# A nanobody against a dinitrogenase iron-molybdenum cofactor biosynthesis protein

An aspartate stands out at this site, a negative charge on a helix among leucines, glutamines and a methionine, with a tryptophan and a lysine on strands nearby. It belongs to the target, a dinitrogenase iron-molybdenum cofactor biosynthesis protein from a Syntrophomonadaceae bacterium. The binder is a nanobody (VHH).

Target sequence: MSKIAVCAAGESLNSTVDGRFGRCAYLILWDEDNKSFKSIPNEAAQRAHGSGTSTAQLLVSEGVKSLLVGRIGPKAFEVMNKGGIKVYQAEEGQSVQMVLDACLQGDLEEILKPNN

Starting nanobody: EVQLQASGGGLVQAGGSLRLSCAASRSFLDFYLTGWYRQAPGKQRELVASIALFGFTKYPDSVKGRFAISRDNAENTVYLQMNSLKPEDTAVYYCNTKSFDGKQFWGQGTQVTVSS

All structures and binding outcomes here are computed by a model, not measured. Residues are numbered sequentially along each chain, not by an antibody scheme. Each mutant is built on and compared with the template, the best design up to that point.

## G55K

Predicted affinity rises with G55K in CDR2. The starting design cannot be placed reliably on the target, whereas the mutant docks with a backbone hydrogen bond from K55 to target D101. That bond does not need a lysine, so the benefit may come from restraining the loop by replacing a flexible glycine. This mutant becomes the template.

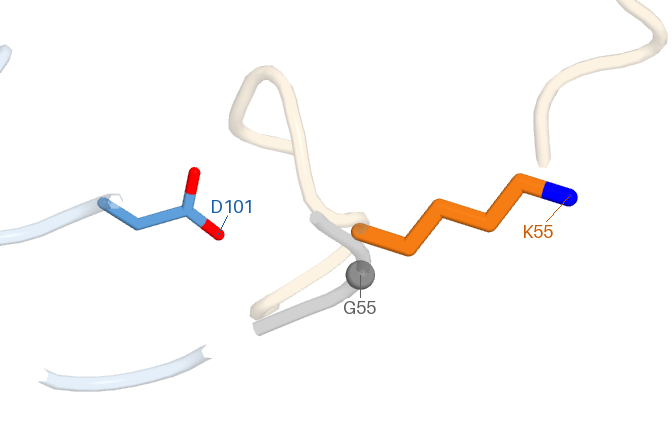
G55K beside target D101, with the old side chain in gray, the new one in orange and target residues in blue. Only one of the repeated predictions is pictured each time, with dashes for its possible hydrogen bonds; the text follows the consensus of the predictions, so the two can differ.

## A52G

With A52G, also in CDR2, predicted affinity is much higher. The alanine rests against target D101, while the glycine only grazes D101 and Q105. Removing the methyl group may let the neighboring backbone settle around the aspartate, or allow a loop shape that alanine disfavors. The change is carried forward.

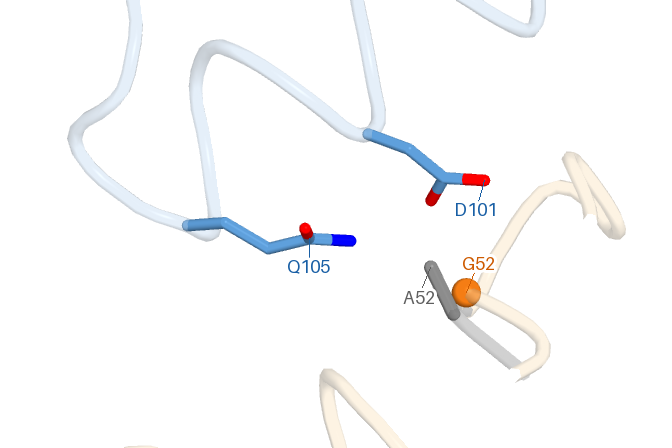
A52G with target D101 and Q105.

## L53F

L53F leaves predicted affinity about where it was. In this CDR2 position, leucine lies against target W30 and L104, and phenylalanine against W30 and K35; both make a backbone hydrogen bond to D101. Binder F100 gains contact with target K35, but binder F54 loses its backbone bond to target Q97. These shifts may cancel, and the template keeps L53.

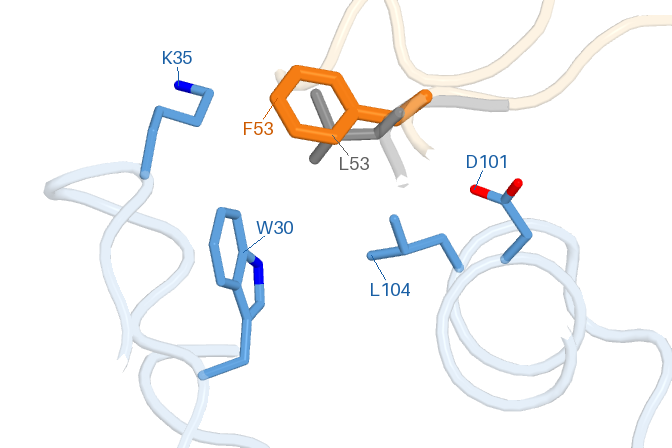
L53F among target W30, K35, D101 and L104.

## F100D

The predicted effect of F100D, in CDR3, is negative. The ring's contact with target L104 gives way to a salt bridge with target K35, and binder F54 loses its backbone bond to target Q97. The ion pair apparently does not repay the lost hydrophobic packing, so F100 stays.

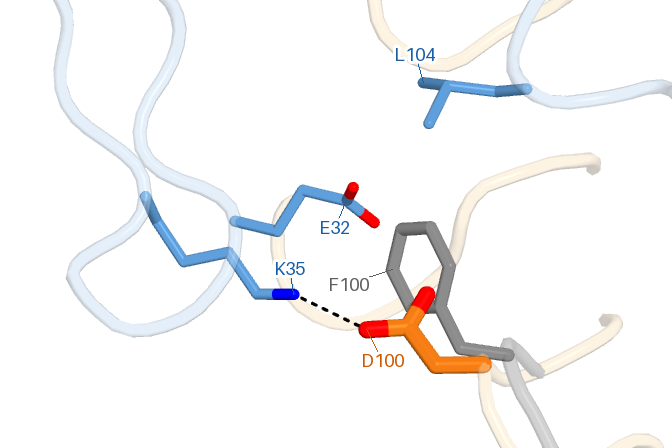
F100D near target E32, K35 and L104.

## L53Q

L53Q is predicted to destabilize the complex greatly. Glutamine keeps the backbone bond to target D101 and the contact with L104, and adds a hydrogen bond to E32, but no longer lies against W30. Elsewhere, binder L29 gains a backbone bond to target K35, and binder F54 loses its bond to target Q97. Polar contacts seem a poor substitute for covering the tryptophan, and the change is dropped.

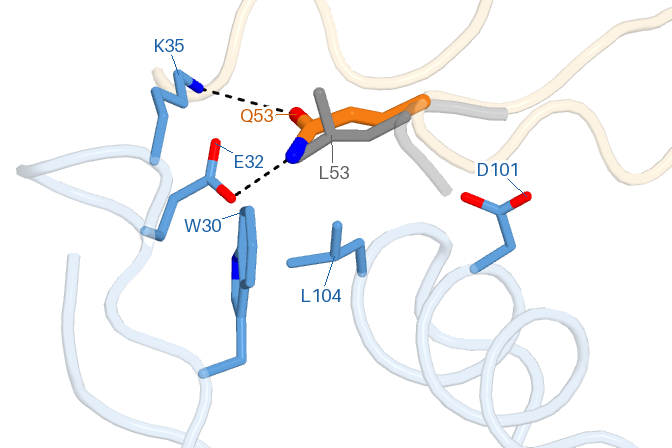
L53Q surrounded by target W30, E32, K35, D101 and L104.

## F100N

Predicted affinity falls with F100N. Phenylalanine reaches target L104, but the smaller, polar asparagine finds no lasting partner. Since a neutral amide loses ground as aspartate does, the likely common cause is the missing hydrophobic ring. The template is unchanged.

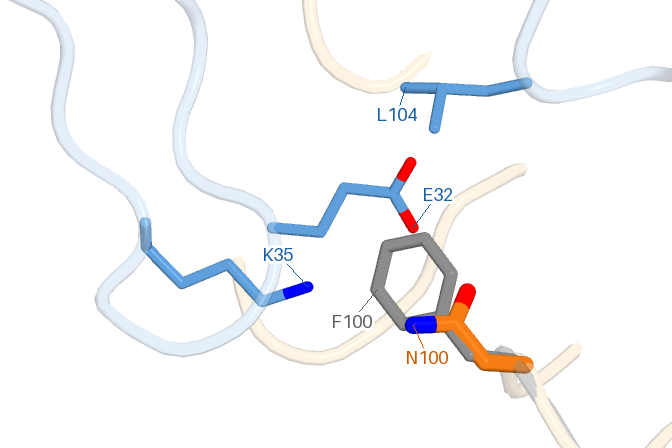
F100N with target E32, K35 and L104.

## F54R/K58N

The CDR2 mutant F54R/K58N is expected to be a far weaker binder. In the template, F54 nestles among target W30, Q97, L100, D101 and L104, and K58 forms a salt bridge with target D107. The mutant has no dependable docked structure and is set aside. Putting a charge into a largely hydrophobic patch and removing an ion pair could both be costly, but their shares cannot be separated.

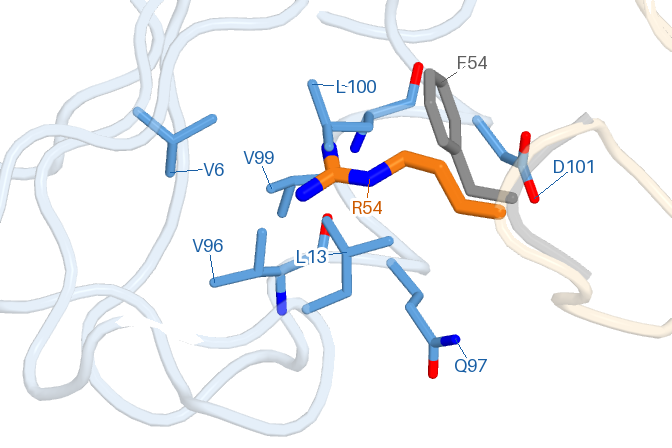
F54R laid onto the earlier design's pose, with target residues including L13, Q97, L100 and D101.

## L29A/F100L

Predicted affinity is much lower for L29A/F100L. Before the changes, L29 in CDR1 only brushes target K35, and F100 leans on target L104; afterwards, the model cannot settle on a binding arrangement. Both replacements are nonpolar but smaller, so lost bulk at either position may be responsible. Neither is kept.

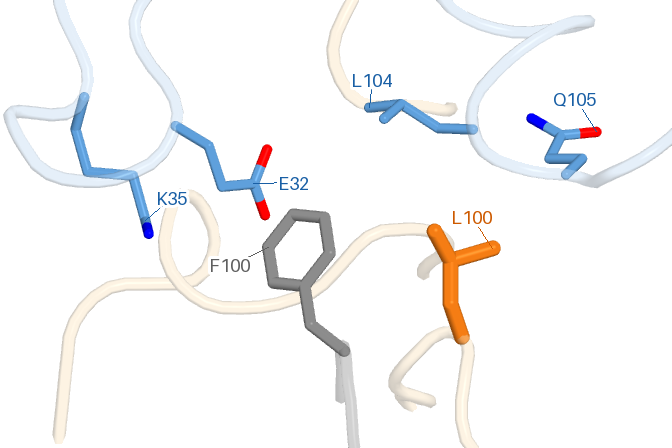
F100L overlaid on the earlier design's pose, near target E32, K35, L104 and Q105.

## L29E

L29E has a strongly negative predicted effect. Glutamate, like leucine, makes only glancing contact with target K35, and no salt bridge appears. Binder F54 loses its backbone bond to target Q97, but L53F loses that too without penalty, so the contacts do not explain the drop. L29 may help shape CDR1, and it remains in the template.

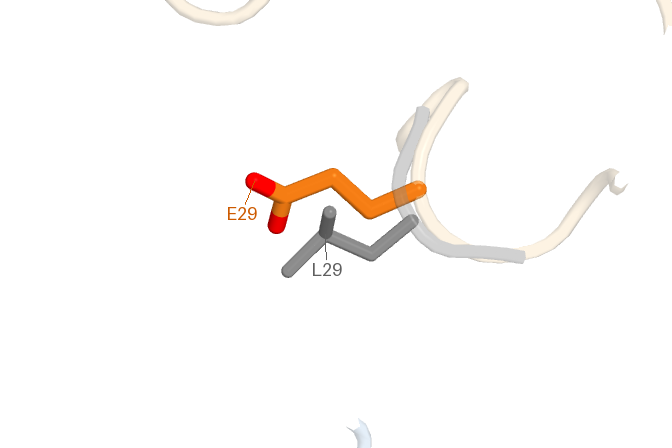
L29E, with no target residue close enough to be drawn.

## G52T

Predicted affinity falls sharply with G52T. Glycine sits just within reach of target D101 and Q105, and with threonine the nanobody has no reliable placement. Together with the advantage of glycine over alanine, this suggests that the loop has little room here for a side chain, especially a branched one. G52 stays.

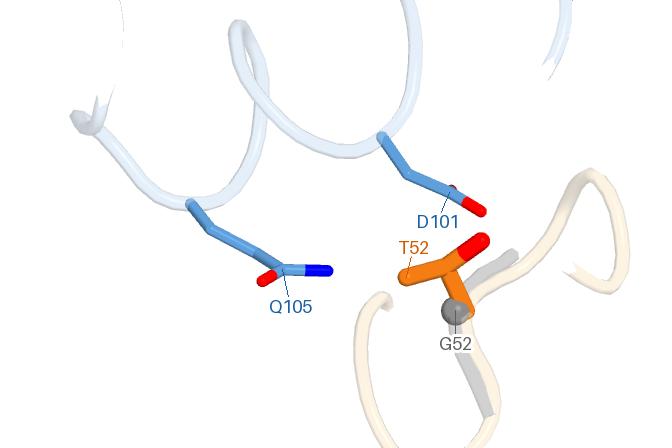
G52T laid onto the earlier design's pose, beside target D101 and Q105.

## F56V

The predicted effect of F56V, in CDR2, is roughly neutral. Valine keeps the phenylalanine's contacts with target M98 and D101, including the backbone bond to D101, and also meets Q97. The aromatic ring therefore seems dispensable at this position. With no clear gain, the template retains F56.

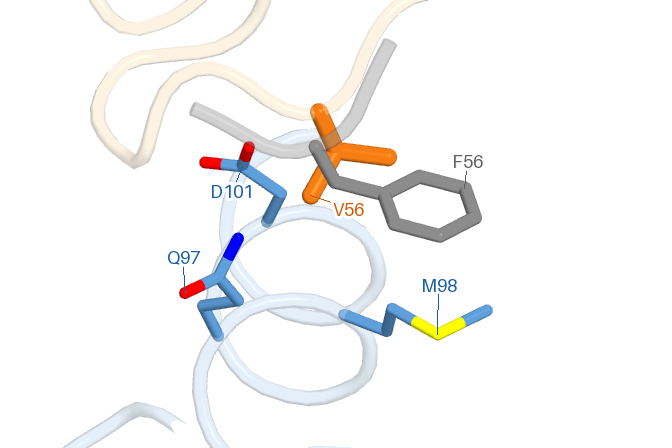
F56V against target Q97, M98 and D101.

## D30E/G52S

D30E/G52S is predicted to destabilize the complex severely. In the template, D30 in CDR1 skims target K35, and G52 skims target D101 and Q105. The mutant's position on the target is uncertain, and it is discarded. Crowding by serine would fit the results for alanine and threonine, although the longer acid at position 30 may also contribute.

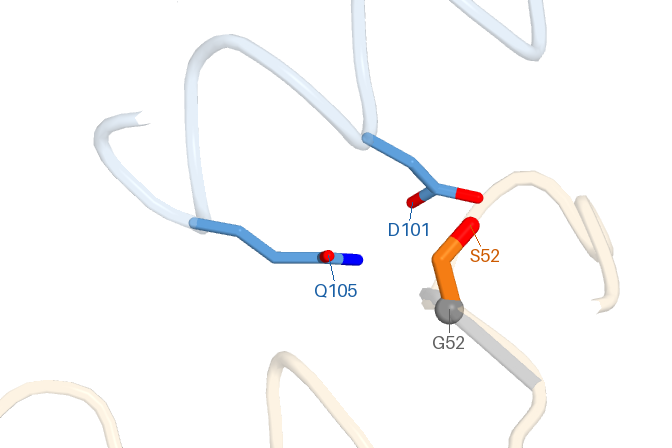
G52S superimposed on the earlier design's pose, with target D101 and Q105.

## L53F/F56T

Predicted affinity is higher with L53F/F56T. F53 again trades contact with target L104 for K35 while staying on W30. T56 gives up target M98 but adds a side-chain hydrogen bond to D101, and both positions keep their backbone bonds to that aspartate. As before, binder F100 gains target K35, and binder F54 loses its bond to target Q97.

Because L53F alone is neutral on the same template, the gain appears to need F56T, either by itself or in concert with F53. A small hydroxyl-bearing side chain is a plausible match for the carboxylate. Both changes enter the template.

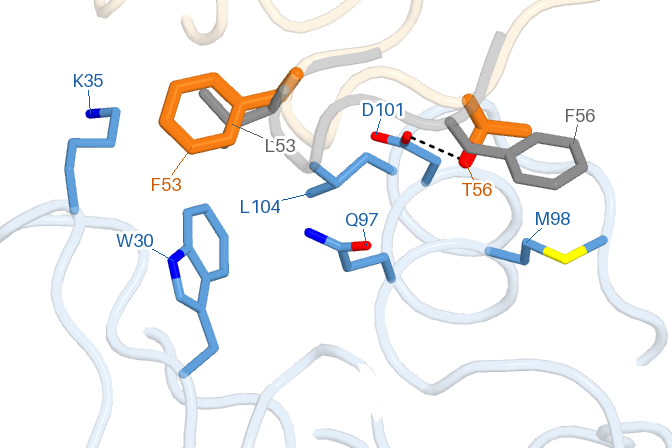
L53F/F56T with target W30, K35, Q97, M98, D101 and L104.

## F53E

F53E is expected to give a much weaker binder. Glutamate keeps the backbone bond to target D101, touches L104 and forms a salt bridge with K35, but it leaves W30 and approaches the like charge of E32. Binder F54 also loses target L13, and binder F100 loses target K35 and L104. Repulsion and disrupted packing probably outweigh the ion pair, so F53 is retained.

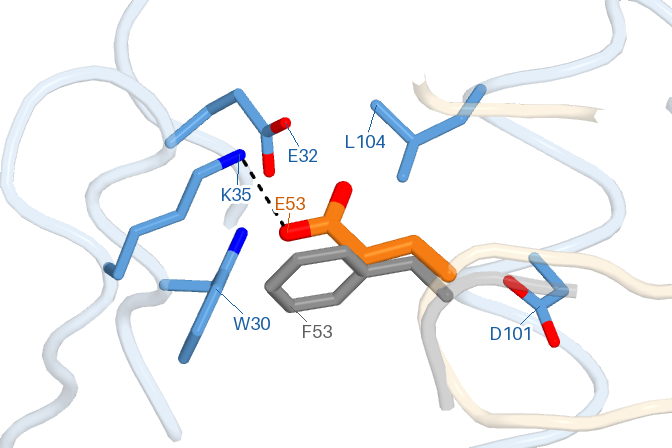
F53E among target W30, E32, K35, D101 and L104.

## T56I

Predicted affinity is essentially unchanged by T56I. Isoleucine lacks the side-chain hydrogen bond to target D101, but keeps the backbone bond and fits against Q97, M98 and D101. Packing may compensate for the hydroxyl, which appears not to be essential. The template keeps T56.

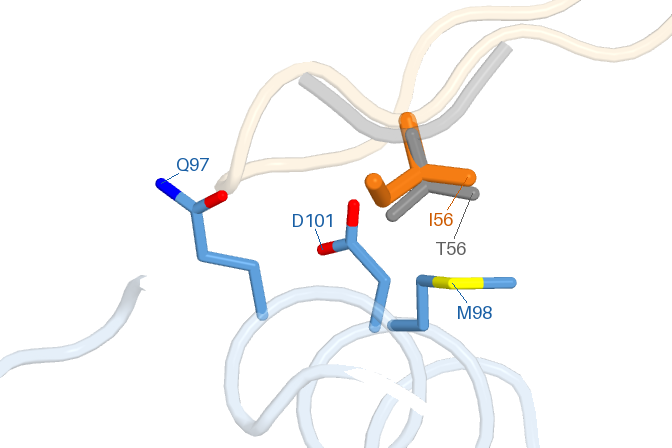
T56I beside target Q97, M98 and D101.

## Y32W/G52S

For Y32W/G52S, predicted affinity falls steeply. Binder Y32, in CDR1, lies across target L104 and Q105, with G52 just reaching D101 and Q105; the mutant yields no trustworthy complex and is not kept. Serine at position 52 is again a suspect, but it is never tested alone, and the effect of the bulkier tryptophan remains unknown.

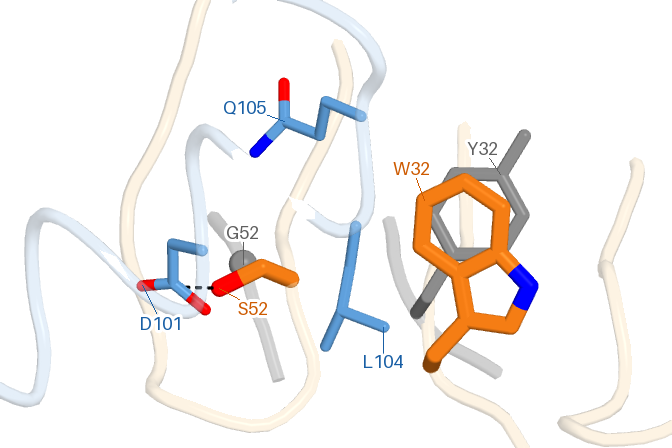
Y32W/G52S with target D101, L104 and Q105.

## F54L/F100Y

The predicted effect of F54L/F100Y is strongly negative. In this template, F54 contacts target L13, W30, Q97, L100, D101 and L104, while F100 contacts target W30, E32, K35 and L104. The mutant cannot be docked with confidence. Leucine may underfill the space around F54, or the tyrosine hydroxyl may fit poorly, and the pair does not tell these apart. Both phenylalanines stay.

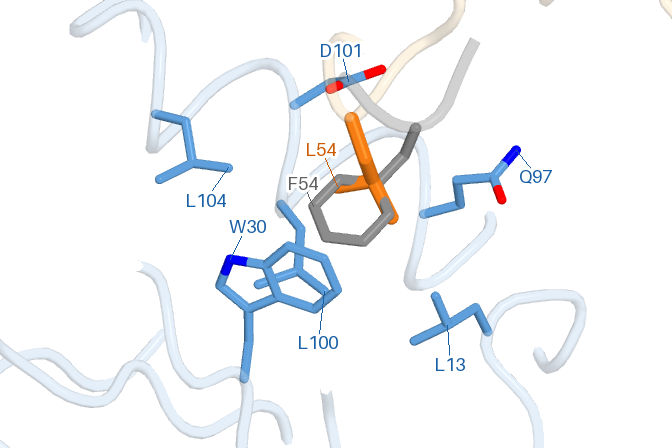
F54L amid target L13, W30, Q97, L100, D101 and L104.

## L29F/Y32R

Predicted affinity is lower with the CDR1 pair L29F/Y32R. Position 29 still only brushes target K35. Arginine replaces the tyrosine's packing against target L104 and Q105 with a hydrogen bond to the L104 backbone. Losing the ring's contact is a plausible cost, though L29E suggests that position 29 can matter with little direct contact. Neither change is adopted.

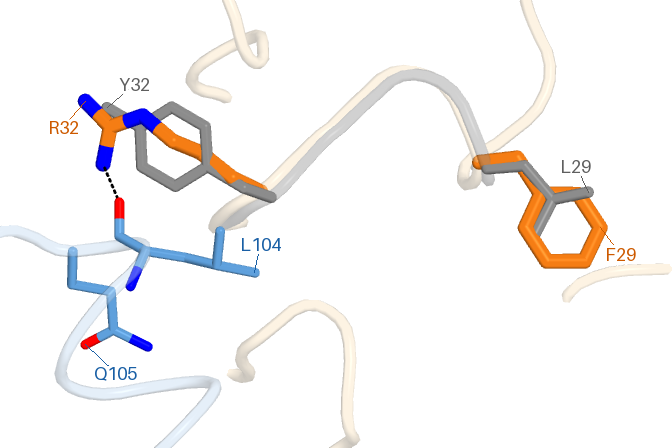
L29F/Y32R near target L104 and Q105.

## The final design: A52G/L53F/G55K/F56T

The best design overall carries A52G/L53F/G55K/F56T, all in CDR2. Its predicted affinity is far higher than that of the starting nanobody, and its interface is modelled with confidence.

Final sequence: EVQLQASGGGLVQAGGSLRLSCAASRSFLDFYLTGWYRQAPGKQRELVASIGFFKTTKYPDSVKGRFAISRDNAENTVYLQMNSLKPEDTAVYYCNTKSFDGKQFWGQGTQVTVSS

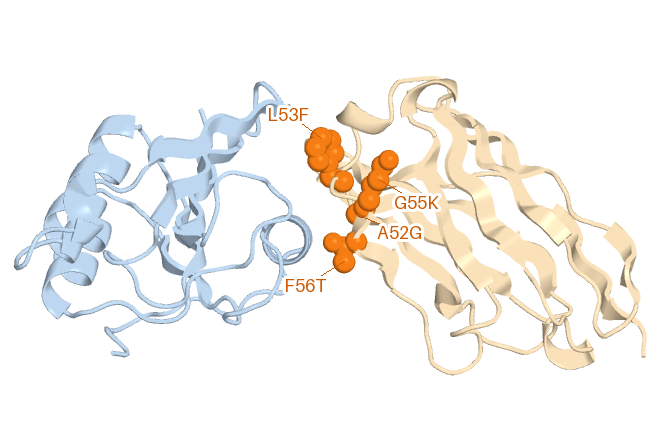
The whole final complex, with the target in pale blue, the binder in pale orange and side chains that differ from the start as orange spheres.

## What this target wants from a binder

The predictions favor a CDR2 loop whose backbone, from position 53 to 56, hydrogen-bonds to target D101. Glycine is preferred at binder position 52, and lysine over glycine at 55, probably for reasons of fit and loop shape. Position 56 is more tolerant, with threonine and isoleucine faring alike.

Around that center, the favored design covers target W30 and L104 with hydrophobic side chains: phenylalanine or leucine at binder position 53, and phenylalanine at 54 and 100. Binder Y32 and L33 rest against target Q105, and binder K58 hydrogen-bonds to Q105 and pairs with target D107. The preferences for F54, Y32 and K58 rest only on contacts and double mutants, and L33 is untested.

The predictions disfavor a side chain at binder position 52, glutamate at 29, and polar or acidic replacements at 53 and 100, even when those gain a salt bridge to target K35.